# Mutating a minibinder against glucosamine-6-phosphate deaminase

The most distinctive residue at this site is a glycine on the face of a target helix, where the lack of a side chain leaves room beside two isoleucines. The target is glucosamine-6-phosphate deaminase from Paenibacillaceae, and the binder is a helical protein of 73 residues. All structures here are modelled, and every effect on binding is an estimate that has not been tested experimentally.

Target sequence: MNILTFQTNEELNQIAAGIFASLIQTKPNAVLGLATGSTPIGIYQELIRLNEKKYVSFKNVRSFNLDEYVGLPEGHPESYMSFMNKQLFDHIDINKDNTRVPNGNAADLEHECKQYDEMLSDASIDLQLLGLGHNGHIGFNEPDQNLHAGTHLVQLKEETRQANKRFFDSIDEVPTQAVTMGVGSILKAKMIMLVVRGADKADIVHRALTGPVTTEVPASLLQTHPNVVVLLDKEAAQHFHG

Starting binder: MEFYFEDGKARKIAEELAKKFDKKKLRDLFKSSGGDPVKFFIKFIKTAKKSYSSDDFSVVVQFFLEIYKEIRQ

Co-folded model of the target and the binder:
Amino acid sequence: MNILTFQTNEELNQIAAGIFASLIQTKPNAVLGLATGSTPIGIYQELIRLNEKKYVSFKNVRSFNLDEYVGLPEGHPESYMSFMNKQLFDHIDINKDNTRVPNGNAADLEHECKQYDEMLSDASIDLQLLGLGHNGHIGFNEPDQNLHAGTHLVQLKEETRQANKRFFDSIDEVPTQAVTMGVGSILKAKMIMLVVRGADKADIVHRALTGPVTTEVPASLLQTHPNVVVLLDKEAAQHFHG
Amino acid sequence: MEFYFEDGKARKIAEELAKKFDKKKLRDLFKSSGGDPVKFFIKFIKTAKKSYSSDDFSVVVQFFLEIYKEIRQ
């Protein structure tokens, strides 16, 4: 496990984008595992800049996202597909036919989960981008006595639904479920890049990387992976020395 | 190798990097990384990071991406 700390978020974003670009220059058909949320936005902005300057091409790259809401209308601005288009895919030379999020509108969601895992197994993710939840979750794999190995349906916690209701017309329109890659699906990636920002993550990232491996801290399973790079901003790195 | 930077400060940084990281040194660093592009990049950045501020890191990354095309051949 290689832990890198940065004085500024600008440095973190530039180095994270450099990691992606270095891989893609070697393997132009690289398979990327991608994430949504606030953590990757600055990284995607740097990738857009590198693509504009012709330092990297996404023309033959494939991508798979960690998760997607169940039941959002196609094109809904809060869907993770819409997030990815807005924040990355519309601004680079990736072929959108090579991009995937789980299909939250599949008629048979159990079958969709199995199909997503089959696609992941066939593609073999070269580099998985991860953020870290305040409780140590990765994707929607929340602390639990048991974790799912494969892609599966999750019930969204009420606190998550309440936090998200500001983006919808009513609480009844907030998704109650999502489809997420399981911890086993995530751990099959050849390399994992964990990015953690902010002082509010300092305790949990230290526990996840140095504490016991436990299902109660899903990110602690990353300690078992042979090829993890961790990027921390100054505030998230408070409990790391060096 | 030739670098196309619009900013004179950026060009000076790239020229200093080219002096510090000659082709032989870069090939040795690449071999010590087992030919892994990400490990090589990280090793390069750790060396360069000690010498440059955050404002310069976009230039350092762009310099690496240009030289990597030559080293991996």
């Amino acid at each position: 496990m290689n832990i890198l700390t940065f004085q500024t978020n600008e440095e973190l974003n530039q180095i994270a984008a450099g990691i992606f670009a270095s891989l893609i220059q070697t393997k132009p058909n690289a398979v990327l595992g991608l994430a949504t949320g606030s953590t990757p936005i600055g990284i995607y902005q740097e990738l857009i800049r590198l693509n504009e300057k012709k330092y990297v091409s996404f023309k033959n790259v494939r991508s798979f996202n960690l998760d997607e809401y169940v039941g959002l209308p196609e094109g809904h601005p809060e869907s993770y597909m819409s997030f990815m288009n807005k924040q990355l895919f519309d601004h680079i030379d990736i072929n959108k036919d090579n991009t995937r999020v789980p299909n939250g509108n599949a008629a048979d969601l159990e079958h969709e989960c199995k199909q997503y895992d089959e696609m992941l197994s066939d593609a073999s993710i070269d580099l998985q981008l991860l953020g870290l939840g305040h409780n140590g979750h990765i994707g929607f794999n929340e602390p639990d006595q048991n974790l799912h190995a494969g892609t599966h349906l999750v019930q969204l916690k009420e606190e998550t639904r309440q936090a998200n209701k500001r983006f919808f017309d009513s609480i009844d329109e907030v998704p109650t479920q999502a489809v997420t890659m399981g911890v086993g699906s995530i751990l099959k990636a050849k390399m994992i890049m964990l990015v953690v920002r902010g002082a509010d993550k300092a305790d949990i990232v230290h526990r996840a990387l140095t504490g016991p491996v436990t299902t109660e801290v899903p990110a602690s399973l990353l300690q078992t992976h042979p090829n993890v790079v961790v990027l921390l901003d100054k505030e998230a790195a408070q409990h790391f020395h060096g | 190798m030739e670098f196309y930077f619009e900013d004179g400060k950026a060009r000076k940084i790239a020229e200093e990097l080219a002096k510090k990281f000659d082709k032989k040194k870069l090939r040795d660093l690449f071999k010590s990384s087992g030919g892994d592009p990400v490990k090589f990049f990280i090793k390069f950045i750790k060396t360069a990071k000690k010498s440059y501020s955050s404002d310069d890191f976009s230039v350092v990354v762009q310099f690496f991406l240009e030289i990597y095309k030559e080293i991996r051949q």

The binder's third helix lays F41 over that glycine, target G18, and its neighbours I15 and I19. The fourth helix runs from target E11 towards Y55, Q25 and T26. Every mutation is in the binder, and each step starts from the template, meaning the best design so far.

## Step 1: S54->G/F64->V/E66->L

S54 rests against target E11 and hydrogen bonds to it through the backbone, F64 grazes target S22, and E66 lies on target Y55. The triple mutant is a much poorer predicted binder and is dropped.

G54 keeps only the hydrogen bond, V64 makes no lasting contact, and L66 still meets Y55. Binder K69 also leaves target Q25. Glycine and valine both favor helices less than the residues they replace, so the fourth helix may suffer.

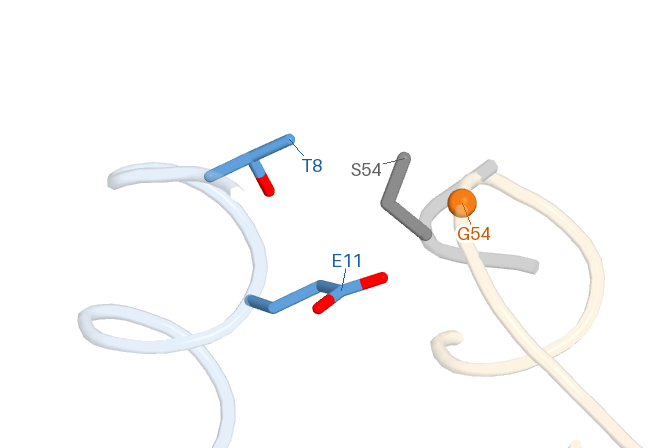
S54->G near target T8 and E11, with the old side chain gray, the new one orange and target residues blue. In every panel, a dashed line is a polar contact in that particular model; the discussion ignores those that don't recur across predictions.

## Step 2: Y68->L

Y68 leans on target Q25 and hydrogen bonds to T26. Leucine here is expected to help, and this design becomes the template.

L68 sits against target S22 and T26. Binder V38 gains target L23 and binder R72 settles on T26, while binder P37 loses S22. The smaller side chain may let the helices seat better, outweighing the lost hydrogen bond.

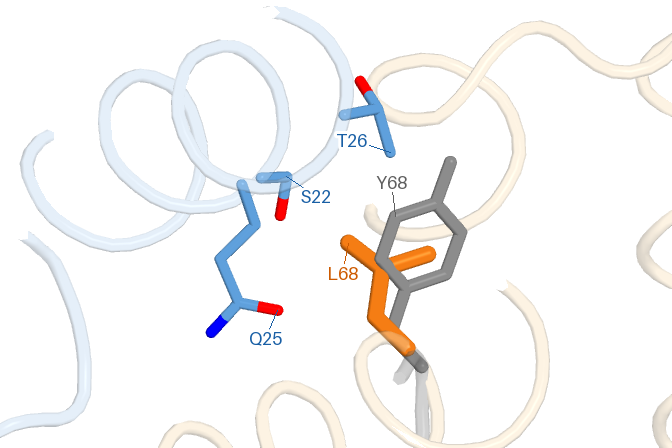
Y68->L beside target S22, Q25 and T26.

## Step 3: F57->I/Q62->E/R72->L

In the template, F57 touches target I15, Q62 target Y55, and R72 target T26. The modelled interface improves, and all three mutations are carried forward.

I57 spans target E11, Q14 and I15, and L72 covers target Q25 and T26. E62 forms salt bridges with target R49 and K53 and hydrogen bonds to Y55. An acid facing this basic patch is an appealing explanation, but its share of the gain cannot be separated out.

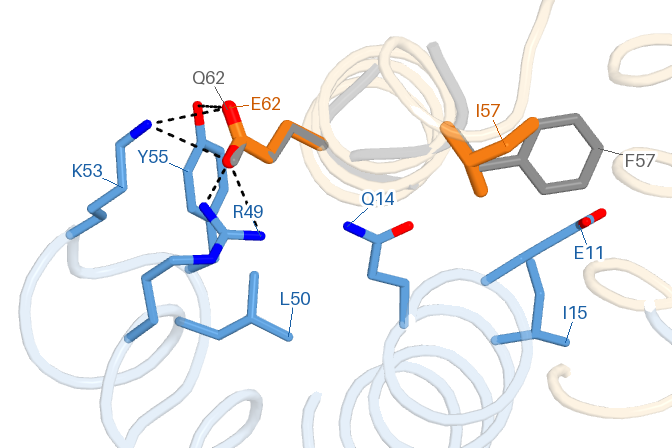
Q62->E and F57->I with target E11, Q14, I15, R49, K53 and Y55.

## Step 4: I42->V

I42 contacts target L4 and I19. Trimming it to valine is predicted to be harmless but no help, so the template stays.

V42 keeps L4 and loses I19, which suggests that this position need not reach both.

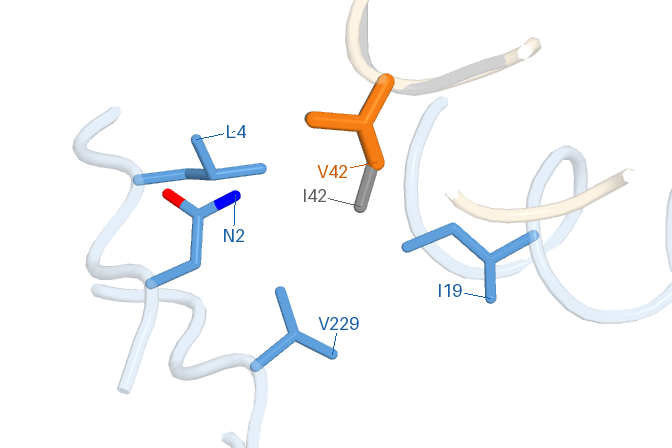
I42->V among target N2, L4, I19 and V229.

## Step 5: I42->T/K46->R

I42, on target L4 and I19, now changes together with K46, which hydrogen bonds to target N2. Predicted binding is about the same, and neither mutation is kept.

T42 retains I19, and R46 preserves the bond to N2. Threonine is branched like isoleucine and arginine is a long donor like lysine, so both probably serve as stand-ins.

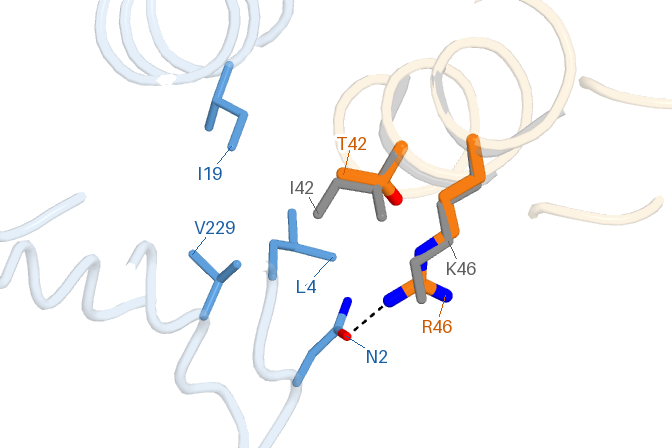
I42->T/K46->R with target N2, L4, I19 and V229.

## Step 6: K39->T/F41->D/I45->Y

K39 only brushes target N227, F41 covers target I15, G18 and I19, and I45 also meets I15. Together these mutations are expected to hurt, and the template stands.

D41 touches I19 and hydrogen bonds to target S22 but gives up I15 and G18. Y45 stays on I15, T39 has no stable partner, and binder K46 loses its bond to target N2. A charge in place of a ring on this nonpolar patch is a likely cost, though it is not tested alone.

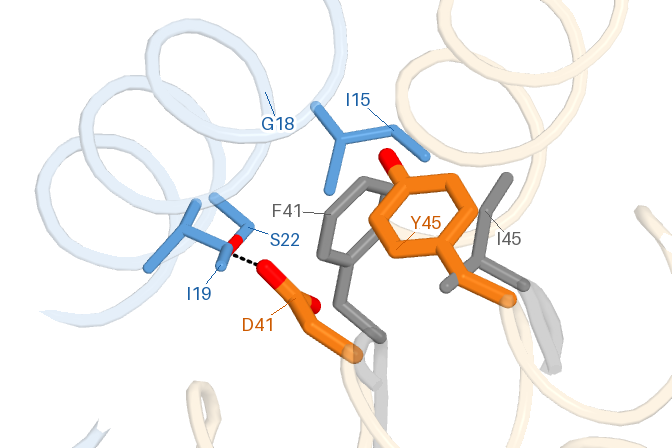
F41->D and I45->Y over target I15, G18, I19 and S22.

## Step 7: P37->G/K49->R

P37 lies against target S22 and T26, while K49 forms a salt bridge with target E11. The result is expected to be a stronger binder and takes over as the template.

Binder R49 keeps the salt bridge, rests on target F6 and hydrogen bonds to the backbone of T5. G37 hardly reaches the target, but binder K46, S54 and S58 pick up target L4, T8 and Q14, respectively. Arginine's broad head can serve several partners, and removing the proline may also change how the helix sits.

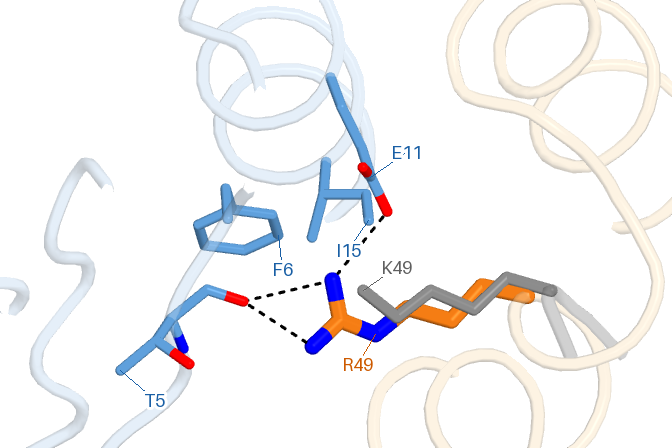
K49->R with target T5, F6, E11 and I15.

## Step 8: F41->M/S58->E

F41 now covers target I15, G18, I19 and S22, and S58 touches target Q14, with a backbone hydrogen bond to it. The modelled interface deteriorates, so the pair is discarded.

M41 holds only G18 and I19. E58 trades Q14 for a salt bridge with target R49, and binder S54 loses target T8. The new charge pair apparently cannot make up for these losses.

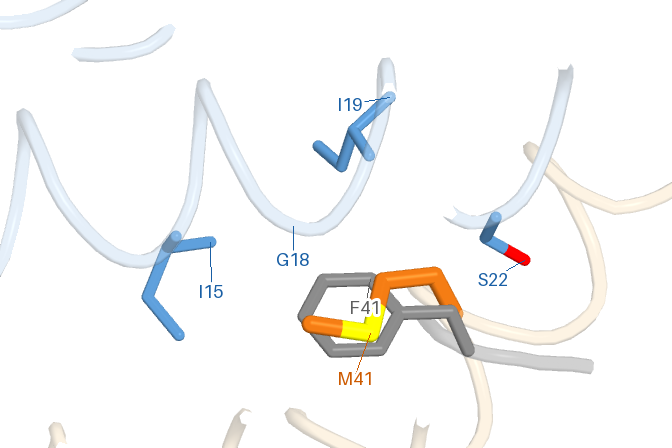
F41->M against target I15, G18, I19 and S22.

## Step 9: E70->Q

E70, on the fourth helix, has no regular partner on the target. Removing its charge is predicted to make little difference, and the template is unchanged.

Q70 also stays clear of the target, which probably explains the indifference.

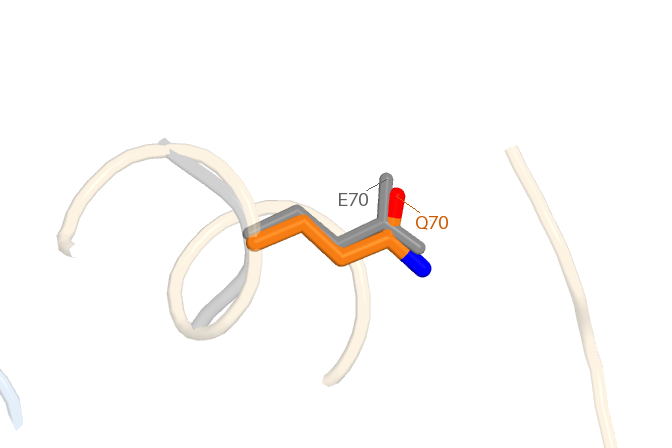
E70->Q, with no target residue near enough to draw.

## Step 10: V38->P/S58->E

V38 nestles among target I19, L23 and M191, and S58 sits on target Q14. This combination is expected neither to help nor to hurt, and it is not adopted.

P38 meets the same residues as valine, perhaps because proline fits near the start of a helix. E58 keeps the backbone bond to Q14 and pairs with target R49, but it also approaches target E46, so attraction and repulsion may cancel.

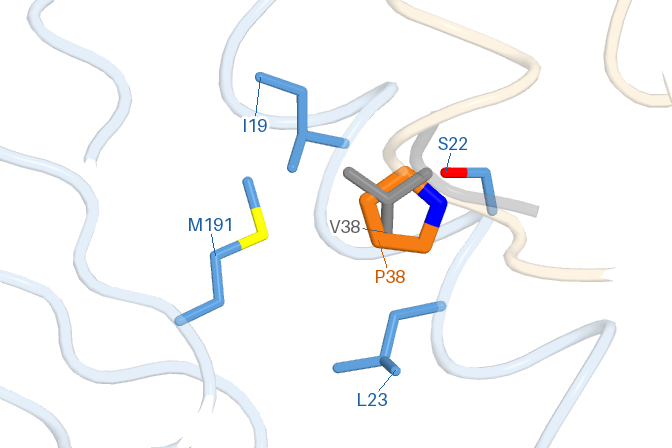
V38->P among target I19, S22, L23 and M191.

## Step 11: L29->I

L29 belongs to the binder's second helix, off the interface. The swap is predicted to be harmless, with no gain to carry forward.

I29 likewise stays off the target, and such a similar side chain presumably leaves the fold intact.

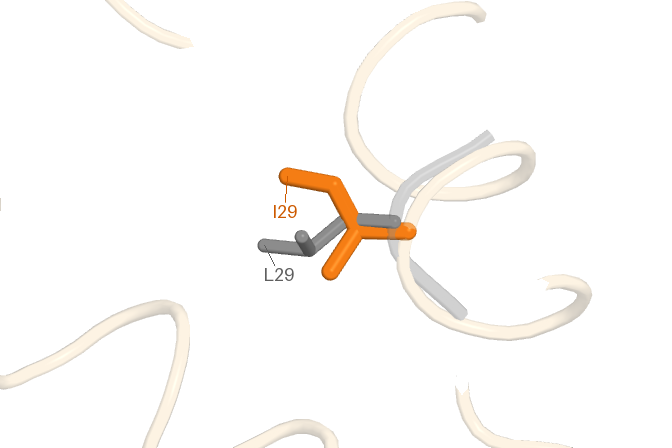
L29->I, with no target residue within drawing range.

## Step 12: F30->L/F41->M

F30, also on the second helix, makes no consistent target contact, whereas F41 spans target I15, G18, I19 and S22. The double mutant is a poorer predicted binder and is set aside.

L30 remains off the target, and M41 again loses I15. Both methionine variants fare worse, while S58->E is tolerated in step 10, which points to the missing ring without proving it.

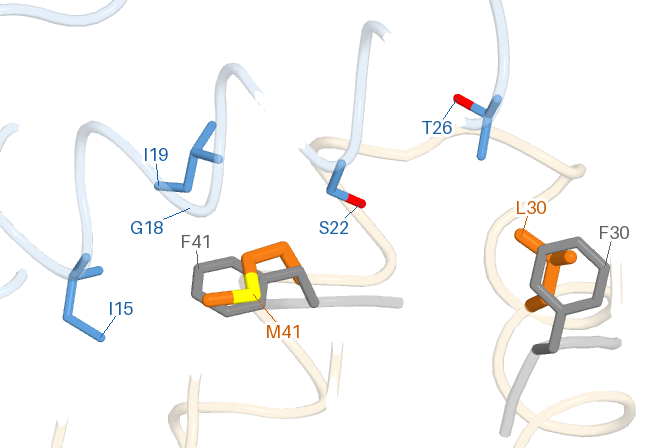
F41->M and F30->L with target I15, G18, I19, S22 and T26.

## Step 13: E66->K

E66 only skims target Y55 in this template. Reversing its charge leaves predicted binding about level, so glutamate stays.

K66 is just as peripheral, suggesting that charge matters little at this position.

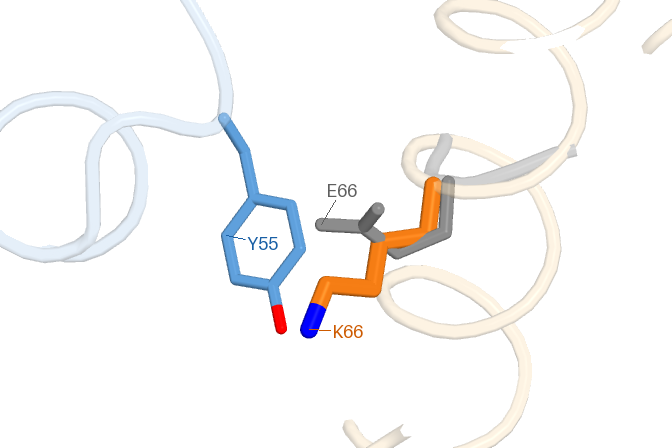
E66->K next to target Y55.

## Step 14: S54->P

S54 hydrogen bonds to target T8 and E11 and lies against T8. With proline the modelled interface is about as good, and the template is retained.

P54 presses on both residues without the hydrogen bonds. Exposed bonds compete with water, so close packing may be a fair exchange.

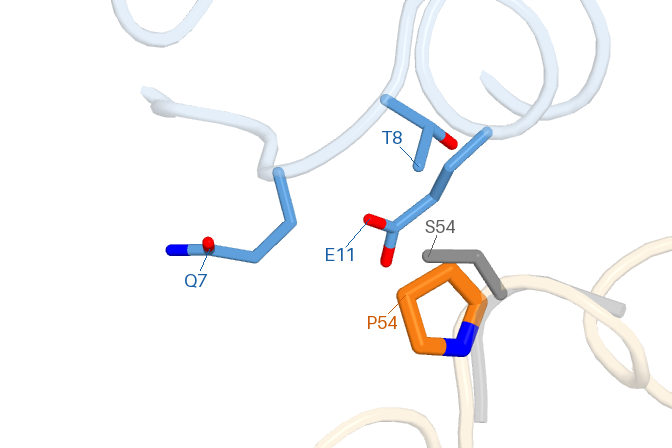
S54->P near target Q7, T8 and E11.

## Step 15: V38->Y/R49->S

V38 contacts target I19, L23 and M191, and binder R49 engages target T5, F6 and E11. The pair is predicted to be harmful and goes no further.

S49 makes none of arginine's contacts. Y38 swaps L23 for target V229 and hydrogen bonds to target N2, while binder K46 loses N2 and L4. Serine is probably too short, and tyrosine may also displace the lysine.

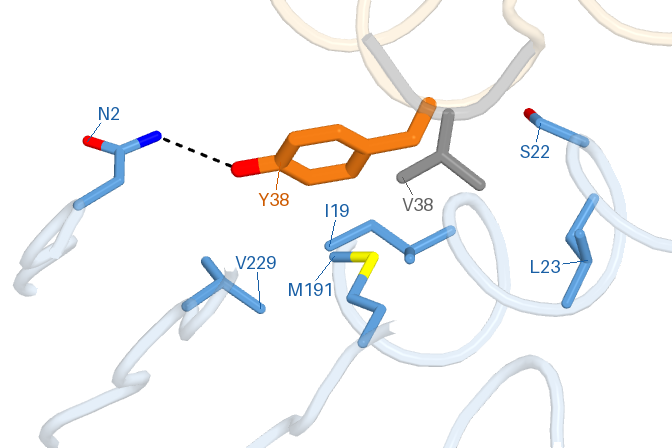
V38->Y with target N2, I19, L23, M191 and V229.

## Step 16: I57->Y

I57 lies across target E11, Q14 and I15. The tyrosine variant is expected to be a weaker binder, so isoleucine remains.

Y57 touches the same residues, so its own contacts do not explain the result. Nearby, binder S54 loses its bond to target T8 and binder S58 no longer rests on Q14, hinting that the ring nudges this end of the helix.

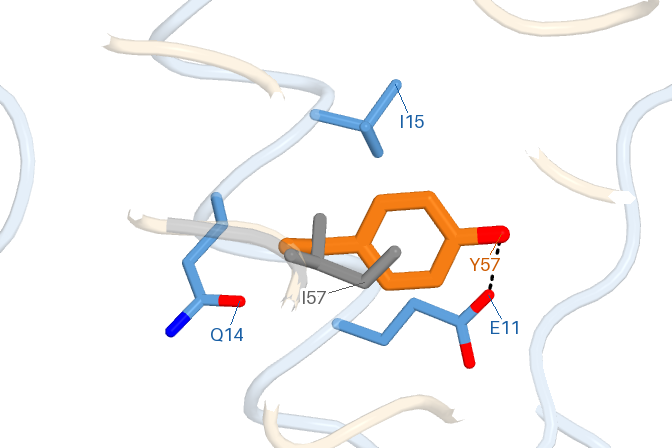
I57->Y against target E11, Q14 and I15.

## Step 17: L72->V

L72, near the binder's C terminus, rests on target Q25 and T26. Shortening it is predicted to be neutral, and the template keeps leucine.

V72 scarcely reaches either residue, so this edge contact seems to add little.

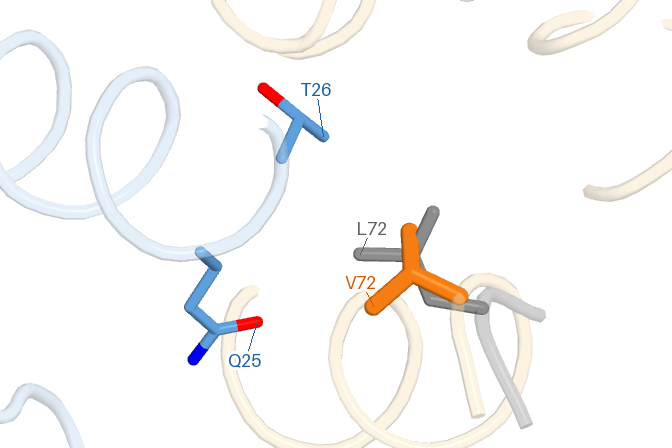
L72->V beside target Q25 and T26.

## Step 18: V38->Y/F41->G/R49->Y

V38 and F41 cover the nonpolar patch around target I19, and binder R49 holds target T5, F6 and E11. The modelled interface deteriorates sharply, and the variant is rejected.

G41 leaves I15, G18 and I19 of the target and merely grazes S22. Y38 extends to target L127 and V229, bonding to the latter's backbone. Y49 keeps F6 but loses T5 and replaces the E11 salt bridge with a hydrogen bond. A cavity left by the phenyl ring plausibly explains why this fares worse than step 15, although position 49 differs too.

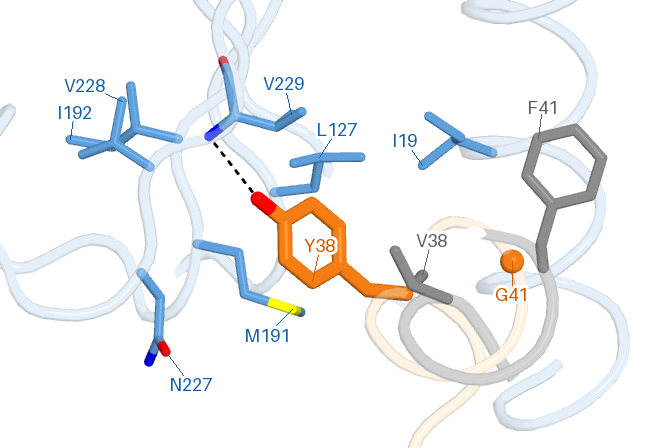
V38->Y and F41->G with target I19, L127, M191 and V229.

## The final design

The best design is the template from step 7, carrying P37->G/K49->R/F57->I/Q62->E/Y68->L/R72->L. It is a far better predicted binder than the start, and its interface is modelled with confidence.

Final binder: MEFYFEDGKARKIAEELAKKFDKKKLRDLFKSSGGDGVKFFIKFIKTARKSYSSDDISVVVEFFLEILKEILQ

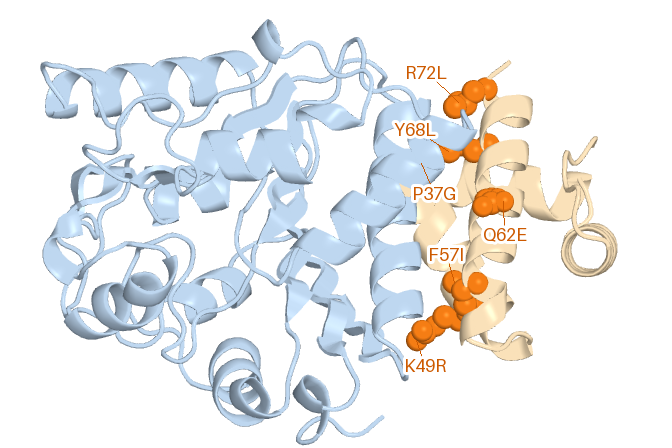
The final complex, with the target pale blue, the binder pale orange and side chains that differ from the start as orange spheres.

## What this target wants from a binder

The predictions favor a nonpolar centre, with binder F41 over target I15, G18 and I19, binder I45 beside it, and a compact residue at 38 against target L23 and M191. On the fourth helix they favor medium aliphatic side chains: I57 and L68 each beat tyrosine in a direct comparison.

Around that centre, the favored designs match the target's charges, with binder R49 reaching target E11, F6 and the T5 backbone, and binder E62 facing target R49, K53 and Y55. Both arrive alongside other mutations, so their individual value is inferred. Binder positions 29, 42, 70 and 72 accept the modest changes tried, as do 46 with arginine, 54 with proline and 66 with lysine.

The models argue against replacing F41 or binder R49, since every combination doing so loses ground. They also disfavor tyrosine at 57 and the S54->G/F64->V/E66->L combination. New polar contacts at the rim are not predicted to compensate for poorer coverage of the patch around target G18.